# Interface mutations in a minibinder against a thioredoxin-dependent peroxiredoxin

The surface covered by the binder on this thioredoxin-dependent peroxiredoxin spanned two neighboring regions. One was the start of a helix and the loop leading into it, which presented proline, glycine and threonine residues. The other was a stretch of strands and loops bearing phenylalanine and methionine. Lysine and arginine side chains lay among and around both. The binder, a 65-residue protein of three helices, met this surface mainly through helix 1.

Target sequence: MSELKTGAKAPGFSALNEKGEKVKLSDLSGPKGTVLYFYPKDQTPGCTTEACDFRDNFSRIKKTGFNVVGVSKDSVKSHQKFIEKQELNFTLISDEDGKICEDYGVWQMKKFMGREFMGIVRTTFLIGADGKILKVYPKVSVKGHVDEILSDIKTLEKK

Starting binder sequence: QHLTQEQAEDEFDMLYAMFDQAKSQREKREIIREMRRLLRLAKRKGFSRALIRMQERIIRDHAAQ

The predicted pose of the binder on its target:
């Protein structure tokens, strides 16, 4: 098992954002850190719901000092279309070669209806400004997820 | 069956990922049939019109491949 745990250093990366610009993980951080979430595919229903939930709560999350960044294996062009159609207001990272997804341990064998396929397991990492993982949300259920993150950030601030 | 709209959305996501990785036309046709079955179930359950319309378009586009 290569799952990342609380306290571990988040794997660094340098990758293209939705504008075709190369950015580093460290460049994406807010003053207190990053909500880095991984989703299977642009413009699918669950992924759209999740992205729209983050969009609708982006200002609330930014006020906590955390930035929001989404990652999938879709192309820059696909991300541009996804942002345009859903009016997304945060950064998407194109991981076409899958290196980021592999380094974060989210590219896994999935099984559905008796079939096996590789896919991104919907996972969110709450990363501090020091680059260390504050919390991992494996196998995310989209409903309520953003509110869960906001509640957890509040709890972490009191510790 | 206690399929919620959120569960149906996740199942559609999985079917679309399976289609993208399908290695044969036979496998693609089987996955399309499952997409259509799930769509019919979503309609019977009265899930939102927005969800239904989105899946109708996506499935049609996949079936044309």
């Amino acid at each position: 098992m290569s799952e990342l745990k609380t306290g571990a250093k988040a794997p660094g990366f340098s990758a293209l954002n939705e504008k075709g610009e190369k950015v580093k993980l460290s460049d994406l951080s807010g003053p207190k850190g990053t909500v880095l979430y991984f989703y299977p595919k642009d413009q699918t229903p669950g992924c759209t719901t999740e992205a729209c939930d983050f969009r609708d709560n982006f200002s609330r999350i930014k006020k906590t000092g955390f930035n929001v960044v989404g990652v999938s294996k879709d192309s820059v062009k696909s991300h541009q279309k996804f942002i345009e159609k859903q009016e997304l207001n945060f950064t998407l990272i194109s991981d076409e070669d899958g290196k980021i997804c592999e380094d974060y341990g989210v590219w896994q064998m999935k099984k559905f209806m008796g079939r096996e396929f590789m896919g991104i397991v919907r996972t969110t990492f709450l990363i501090g400004a020091d680059g260390k993982i504050l919390k991992v949300y494996p196998k995310v259920s989209v409903k309520g997820h953003v509110d869960e993150i906001l509640s957890d950030i509040k709890t972490l601030e009191k510790k | 069956q206690h399929l919620t709209q959120e569960q149906a959305e996740d199942e559609f996501d999985m079917l679309y990922a399976m289609f993208d990785q399908a290695k044969s036309q036979r496998e693609k046709r089987e996955i399309i049939r499952e997409m259509r079955r799930l769509l019919r179930l979503a309609k019977r359950k009265g899930f939102s019109r927005a969800l239904i319309r989105m899946q109708e378009r996506i499935i049609r586009d996949h079936a044309a491949q």

Every structure described here, and every gain, loss or lack of effect, was estimated by computation rather than measured. Each variant carried a single binder mutation and was compared with the working design, meaning the highest-ranked sequence up to that point.

## 1. Glu6 to Asp

Mutating Glu6 to Asp in helix 1 increased predicted affinity, and this variant became the working design. Both side chains rested against target Lys143. Aspartate keeps the negative charge with one less methylene group, so it may have held that charge near the lysine with less flexibility, although the contacts themselves showed no difference.

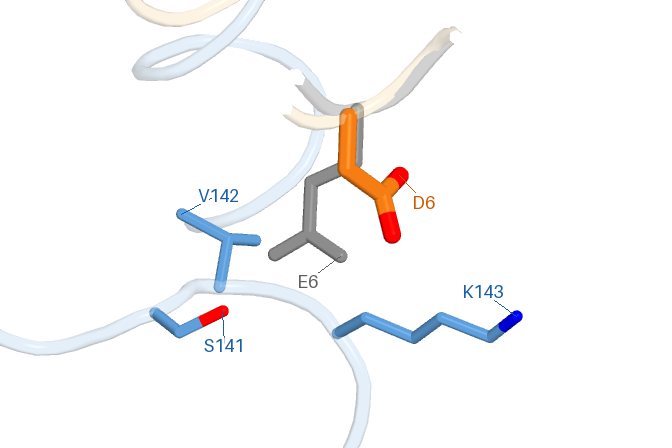
Glu6 to Asp near target Ser141, Val142 and Lys143, with the old side chain in gray, the new one in orange and target residues in blue. Each close-up shows one of several predicted models, with close polar atoms joined by dashes; only those that persist from model to model count as bonds in the text.

## 2. Glu11 to Met

The Glu11 to Met variant ranked level with the working design and was set aside. Methionine lay against target Phe112 from helix 1, as glutamate had. The methylene groups of glutamate may already have supplied the nonpolar surface that this ring could use.

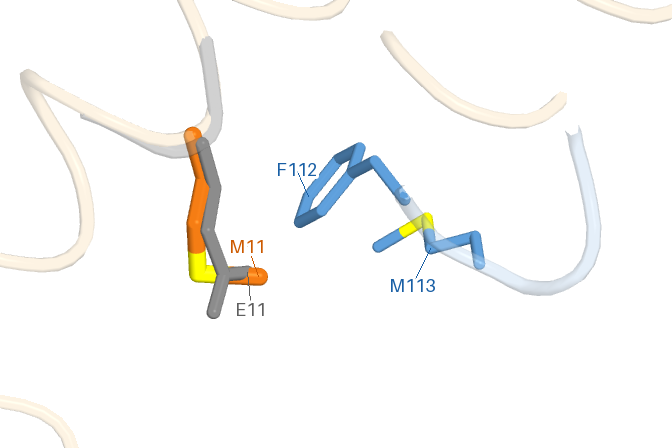
Glu11 to Met, shown with target Phe112 and Met113.

## 3. Asp13 to Trp

Asp13 to Trp, in the middle of helix 1, was computed to be unfavorable, and aspartate was retained. It had formed hydrogen bonds to target Thr44 and the backbone of Gly46 and Cys47, along with a salt bridge to target Arg122. Tryptophan instead leaned on target Lys41 and Thr44, and the binder moved. Binder Asp6, Glu9 and Asp10 also lost interactions with target Lys143, Thr49 and Arg122, respectively. The indole was probably too large for the space at the start of the target helix.

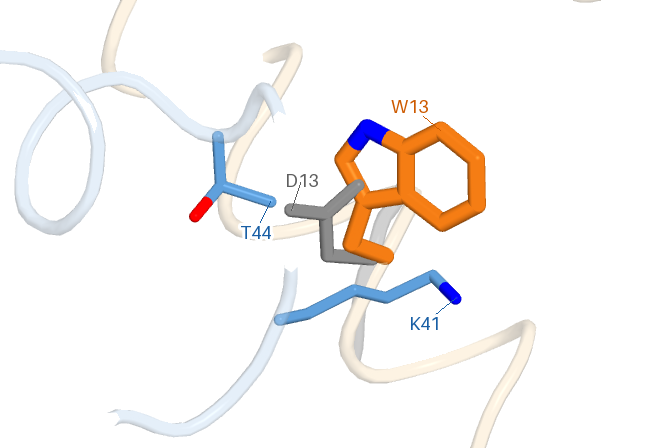
Asp13 to Trp beside target Lys41 and Thr44, with the previous binder superimposed on the new pose.

## 4. Glu9 to Val

Predicted affinity fell with the helix 1 mutation Glu9 to Val, which was not kept. Valine preserved the contact with target Pro45 but could not replace the hydrogen bond to target Thr49. Nearby, binder Asp10 lost its salt bridge to target Arg122, and binder Asp13 its bond to the backbone of target Cys47. A short, branched, nonpolar residue seemed poorly suited to this partly polar site.

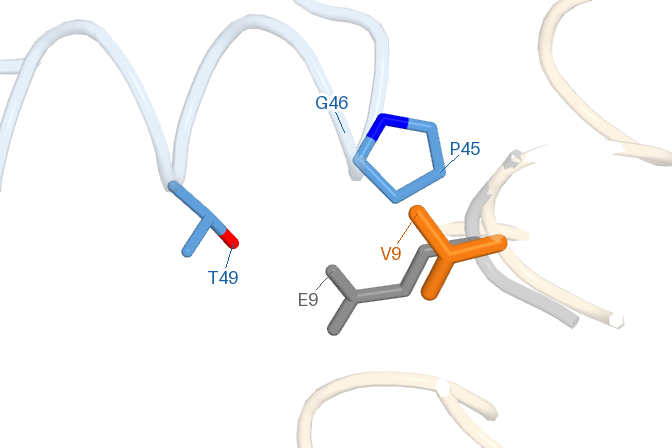
Glu9 to Val next to target Pro45, Gly46 and Thr49.

## 5. Arg37 to Leu

Changing Arg37 to Leu in helix 2 left predicted affinity essentially unchanged, so arginine stayed. It had only grazed target Met113, and leucine made no persistent contact with the target. The position appeared too peripheral for the loss of its charge to matter.

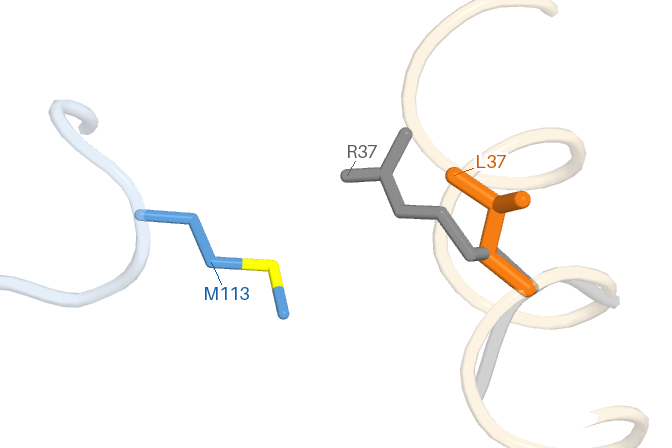
Arg37 to Leu, with target Met113.

## 6. Glu30 to Phe

Glu30 to Phe was computed to be neutral and was not adopted. At this helix 2 position, a salt bridge to target Arg115 gave way to contact between the new ring and the same arginine. Aromatic rings can associate favorably with arginine, so one interaction may have roughly compensated for the other.

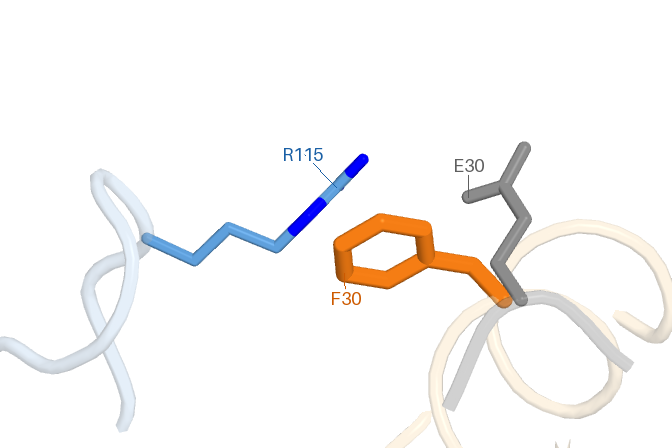
Glu30 to Phe alongside target Arg115.

## 7. Glu27 to Lys

The charge reversal Glu27 to Lys in helix 2 was expected to hurt binding, and the working design kept glutamate. Either residue made only marginal contact with target Arg115 in this comparison, while binder Asp13 gained a close contact with target Thr44. Because charges act beyond touching distance, replacing attraction to the arginine with repulsion was a plausible cause.

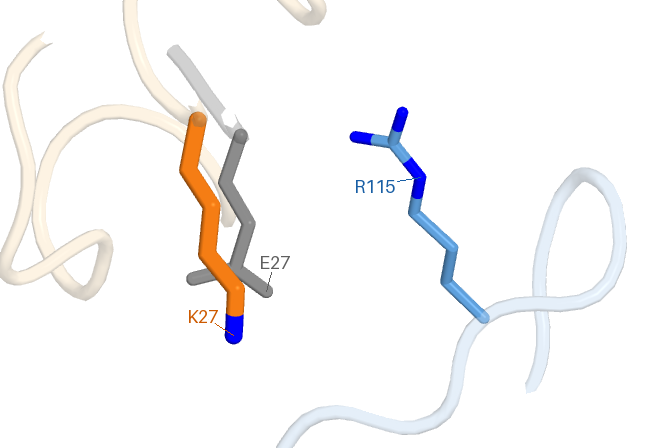
Glu27 to Lys, drawn with target Arg115.

## 8. Ile31 to Thr

With Ile31 to Thr, the design ranked about the same, and the mutation was dropped. Isoleucine in helix 2 had scarcely reached target Arg115, whereas threonine formed a hydrogen bond to it. Meanwhile, binder Leu51 lost contact with target Pro45. The changes may have offset each other, or both may have been minor.

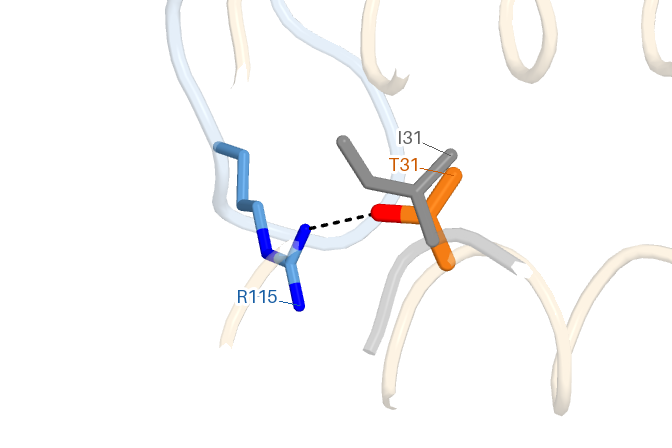
Ile31 to Thr near target Arg115.

## 9. Gln21 to Phe

The Gln21 to Phe variant ranked lower and was discarded. Glutamine, late in helix 1, had lain against target Met118 and hydrogen-bonded to its backbone. Phenylalanine contacted target Lys73 instead, and the binder settled in a different position. Binder Asp13 and Met14 gained contacts, but binder Glu9 and Phe12 left target Pro45, and the hydrogen bond to target Thr49 disappeared. The glutamine amide may have helped align the helix in a way that a bulky nonpolar ring could not.

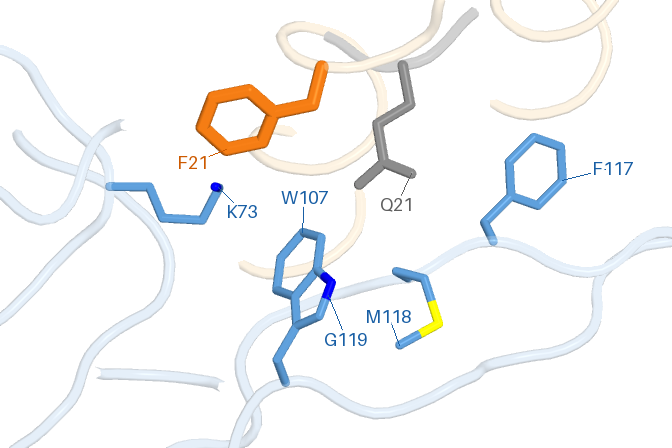
Gln21 to Phe among target Lys73, Trp107, Phe117, Met118 and Gly119.

## 10. Glu9 to Pro

Glu9 to Pro decreased predicted affinity and was not carried forward. Like valine, proline still touched target Pro45 but made no hydrogen bond to target Thr49. Binder Asp6 also lost contact with target Lys143. Both replacements lack the reach and polarity of glutamate, and both are poorer helix formers, proline especially, so either shortcoming could have contributed.

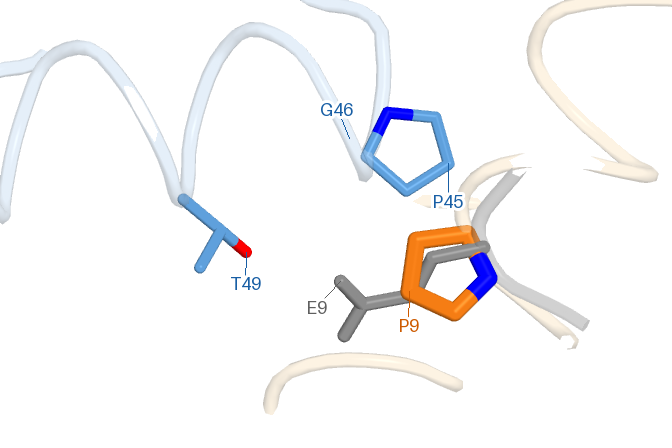
Glu9 to Pro, shown with target Pro45, Gly46 and Thr49.

## 11. Asp10 to Gly

Mutation of Asp10 to Gly had no clear effect on predicted affinity, and aspartate remained in the working design. Removing this helix 1 side chain eliminated a salt bridge to target Arg122 and left no lasting contact in its place. The bridge appeared dispensable, perhaps because binder Asp13 also paired with that arginine.

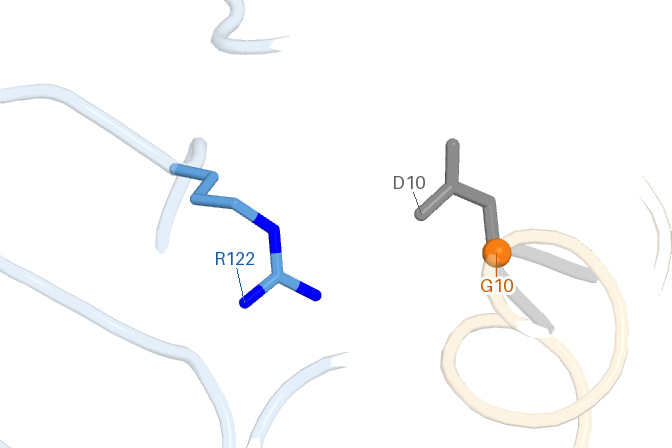
Asp10 to Gly beside target Arg122.

## 12. Glu34 to Asp

Predicted affinity rose with Glu34 to Asp in helix 2, and the mutation joined Asp6 in the working design. Aspartate maintained the contact with target Met113 and added a salt bridge to target Arg115. Binder Ile31 also closed against that arginine, while binder Met54 lost contact with target Thr48. The shorter acid probably fitted better around the arginine.

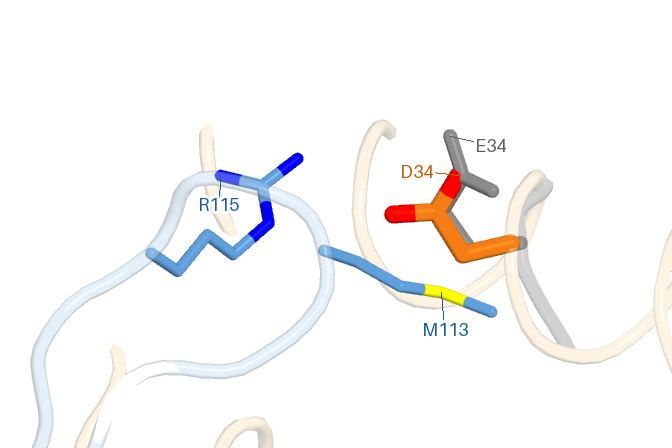
Glu34 to Asp, with target Met113 and Arg115.

## 13. Asp13 to Gln

The Asp13 to Gln variant ranked alongside the working design, which stayed as it was. Glutamine kept a hydrogen bond to target Thr44 and nestled against that residue and Pro40, but gave up the bonds to the target backbone and the salt bridge to Arg122. Binder Ile58 gained contact with target Thr44, while binder Asp6, Glu9 and Asp10 lost the same interactions as in the tryptophan variant. A negative charge was thus not essential here, and the tryptophan penalty more likely reflected bulk or the missing bond to target Thr44.

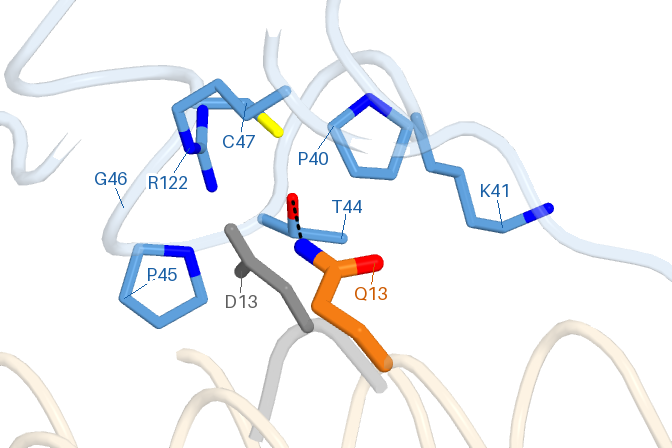
Asp13 to Gln among target Pro40, Thr44, Gly46, Cys47, Arg122 and their neighbors.

## 14. Met54 to Gln

Met54 to Gln in helix 3 was expected neither to help nor to hurt, and methionine was retained. It had covered part of target Thr44 and Pro45, whereas glutamine found no consistent partner. New contacts from binder Asp13 to target Thr44 and from binder Tyr16 to target Lys41 may have made up the difference.

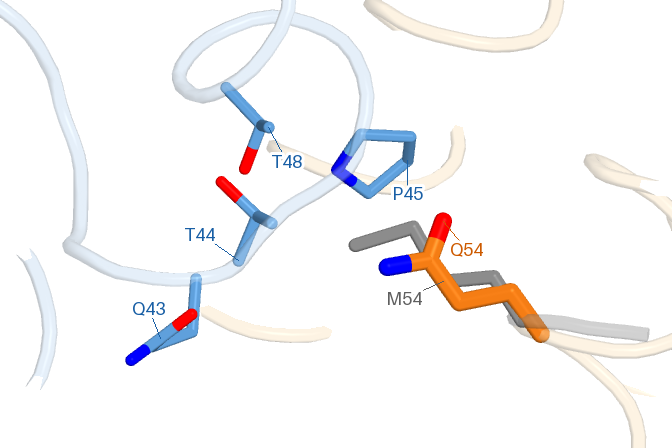
Met54 to Gln near target Gln43, Thr44, Pro45 and Thr48.

## 15. Ala17 to Val

Ala17 to Val produced a large increase in predicted affinity and entered the working design. Alanine in helix 1 had only brushed target Phe117. Valine fitted against both that ring and target Lys41, and binder Asp13 gained close contact with target Thr44, although binder Gln21 lost its packing against target Met118. The added methyl groups probably filled an underused space between the ring and the aliphatic part of the lysine.

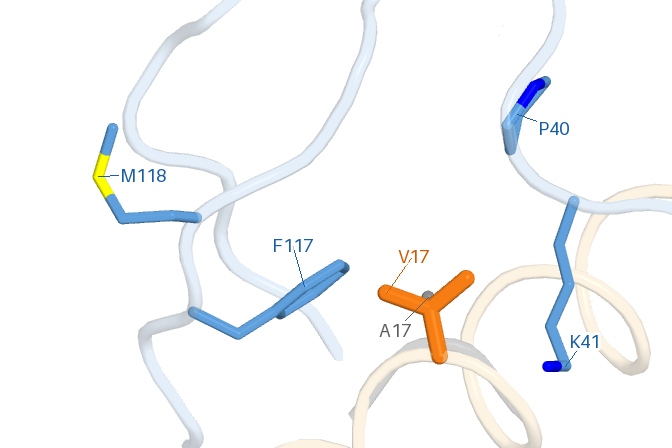
Ala17 to Val, shown with target Pro40, Lys41, Phe117 and Met118.

## 16. Asp6 to Trp

Predicted affinity held steady after Asp6 to Trp, so aspartate was kept. Tryptophan exchanged the contact with target Lys143 for a broader footprint over target Gly46, Arg122, Ser141 and Val142, including a hydrogen bond to the serine. This extra surface may only have balanced the loss of an acid in a positively charged neighborhood.

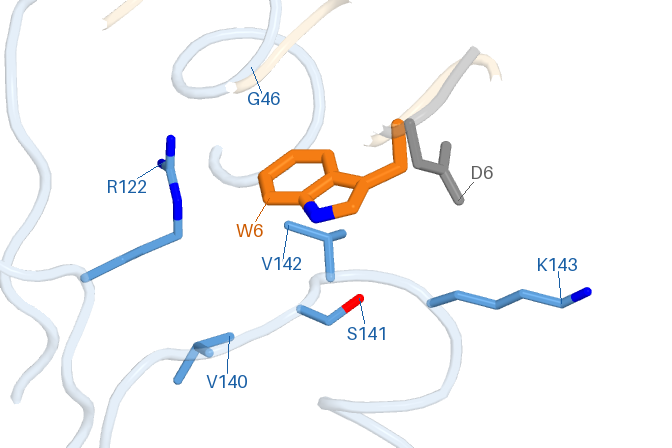
Asp6 to Trp among target Gly46, Arg122, Val140, Ser141, Val142 and Lys143.

## 17. Leu51 to Arg

The helix 3 mutation Leu51 to Arg was computed to be unfavorable and was left out. Leucine had sat against target Pro45, while arginine formed a hydrogen bond to target Thr49 instead. That bond apparently did not repay the lost hydrophobic contact or the cost of drawing a charged group partly out of water.

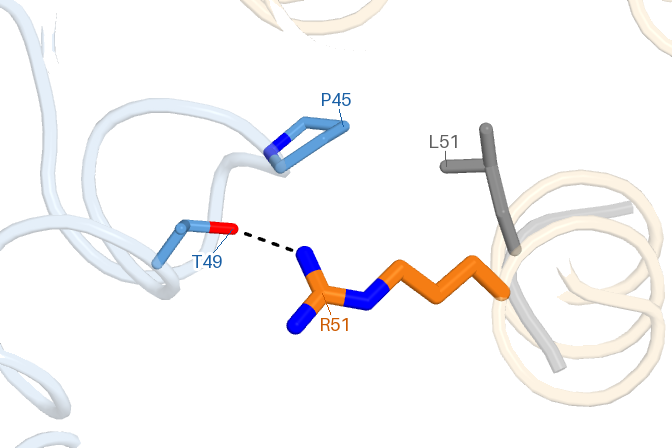
Leu51 to Arg beside target Pro45 and Thr49.

## 18. Tyr16 to Phe

Tyr16 to Phe in helix 1 made little difference to the ranking and was not taken up. Tyrosine had contacted target Thr44 and Pro45, whereas phenylalanine contacted target Lys41 and Thr44. Binder Met54 reached target Thr48, but binder Val17 and Gln55 parted from target Lys41 and Pro45, respectively. The tyrosine hydroxyl seemed to offer no net benefit.

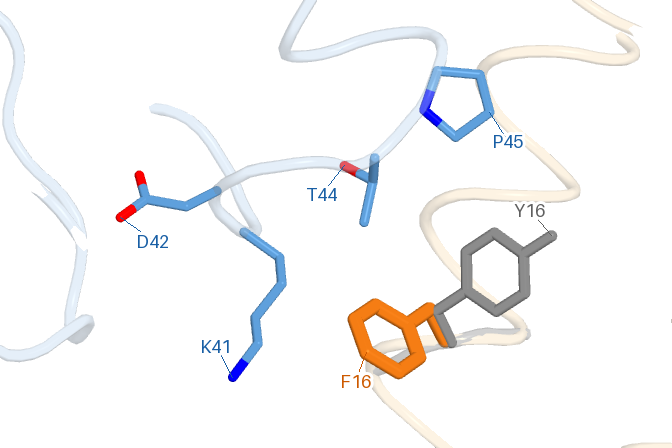
Tyr16 to Phe, with target Lys41, Asp42, Thr44 and Pro45.

## 19. Tyr16 to Ser

The Tyr16 to Ser variant ranked higher and became the working design. Serine touched target Lys41 in place of Thr44 and Pro45. In helix 3, Met54 gained contact with target Thr48, and Ile58 replaced Gln55 against target Pro45. Since the neutral phenylalanine variant shared the Met54 and Gln55 changes, removing the ring may have helped by letting Ile58 reach the proline.

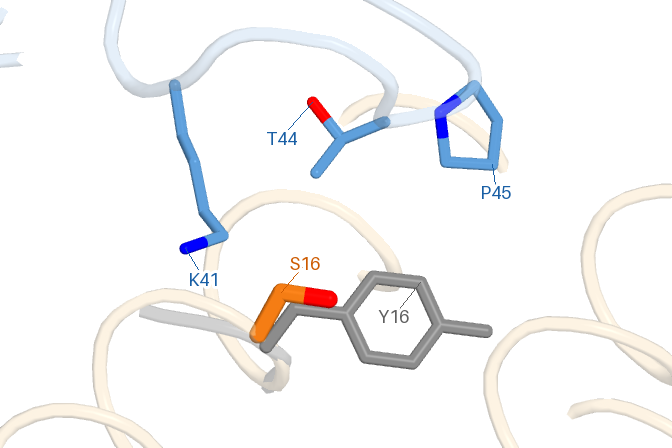
Tyr16 to Ser near target Lys41, Thr44 and Pro45.

## The resulting design

The highest-ranked design combined Glu6 to Asp, Tyr16 to Ser, Ala17 to Val and Glu34 to Asp. It ranked far above the starting sequence, and its interface was predicted with confidence.

Final binder sequence: QHLTQDQAEDEFDMLSVMFDQAKSQREKREIIRDMRRLLRLAKRKGFSRALIRMQERIIRDHAAQ

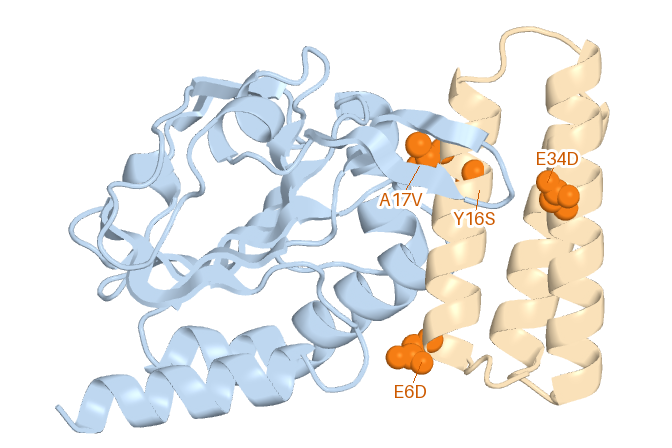
The final complex, with the target in pale blue, the binder in pale orange and side chains that differ from the start as orange spheres.

## What the predictions favored

Helix 1 carried most of the modelled interface. Binder Met14, Leu15, Val17 and Met18 covered the patch formed by target Phe112 and Phe117. Of these, only position 17 was varied, and valine there gave the largest predicted gain. Around target Pro45, the predictions favored nonpolar cover, supplied by binder Phe12, Leu51, Met54 and Ile58, although position 54 tolerated glutamine. At binder position 16, a small serine was preferred to an aromatic ring.

The favored polar residues were glutamate at position 9, reaching target Thr49, aspartate or glutamine at 13, bonding to target Thr44, and glutamine at 21, bonding to the backbone of target Met118. Acids suited the basic parts of the site. Aspartate outranked glutamate at position 6, near target Lys143, and at 34, near target Arg115, although the Asp34 salt bridge did not persist in the final model. The substitutions tried at binder positions 10, 11, 30, 31 and 37 were neutral, so gaining or losing a contact was not by itself a reliable guide.

The predictions argued against bulky aromatic residues at binder positions 13 and 21, valine or proline at 9, and a positive charge at 27 or 51. Overall, they favored closely fitted nonpolar side chains over the target's phenylalanines and proline, flanked by modestly sized polar groups that left helix 1 in place.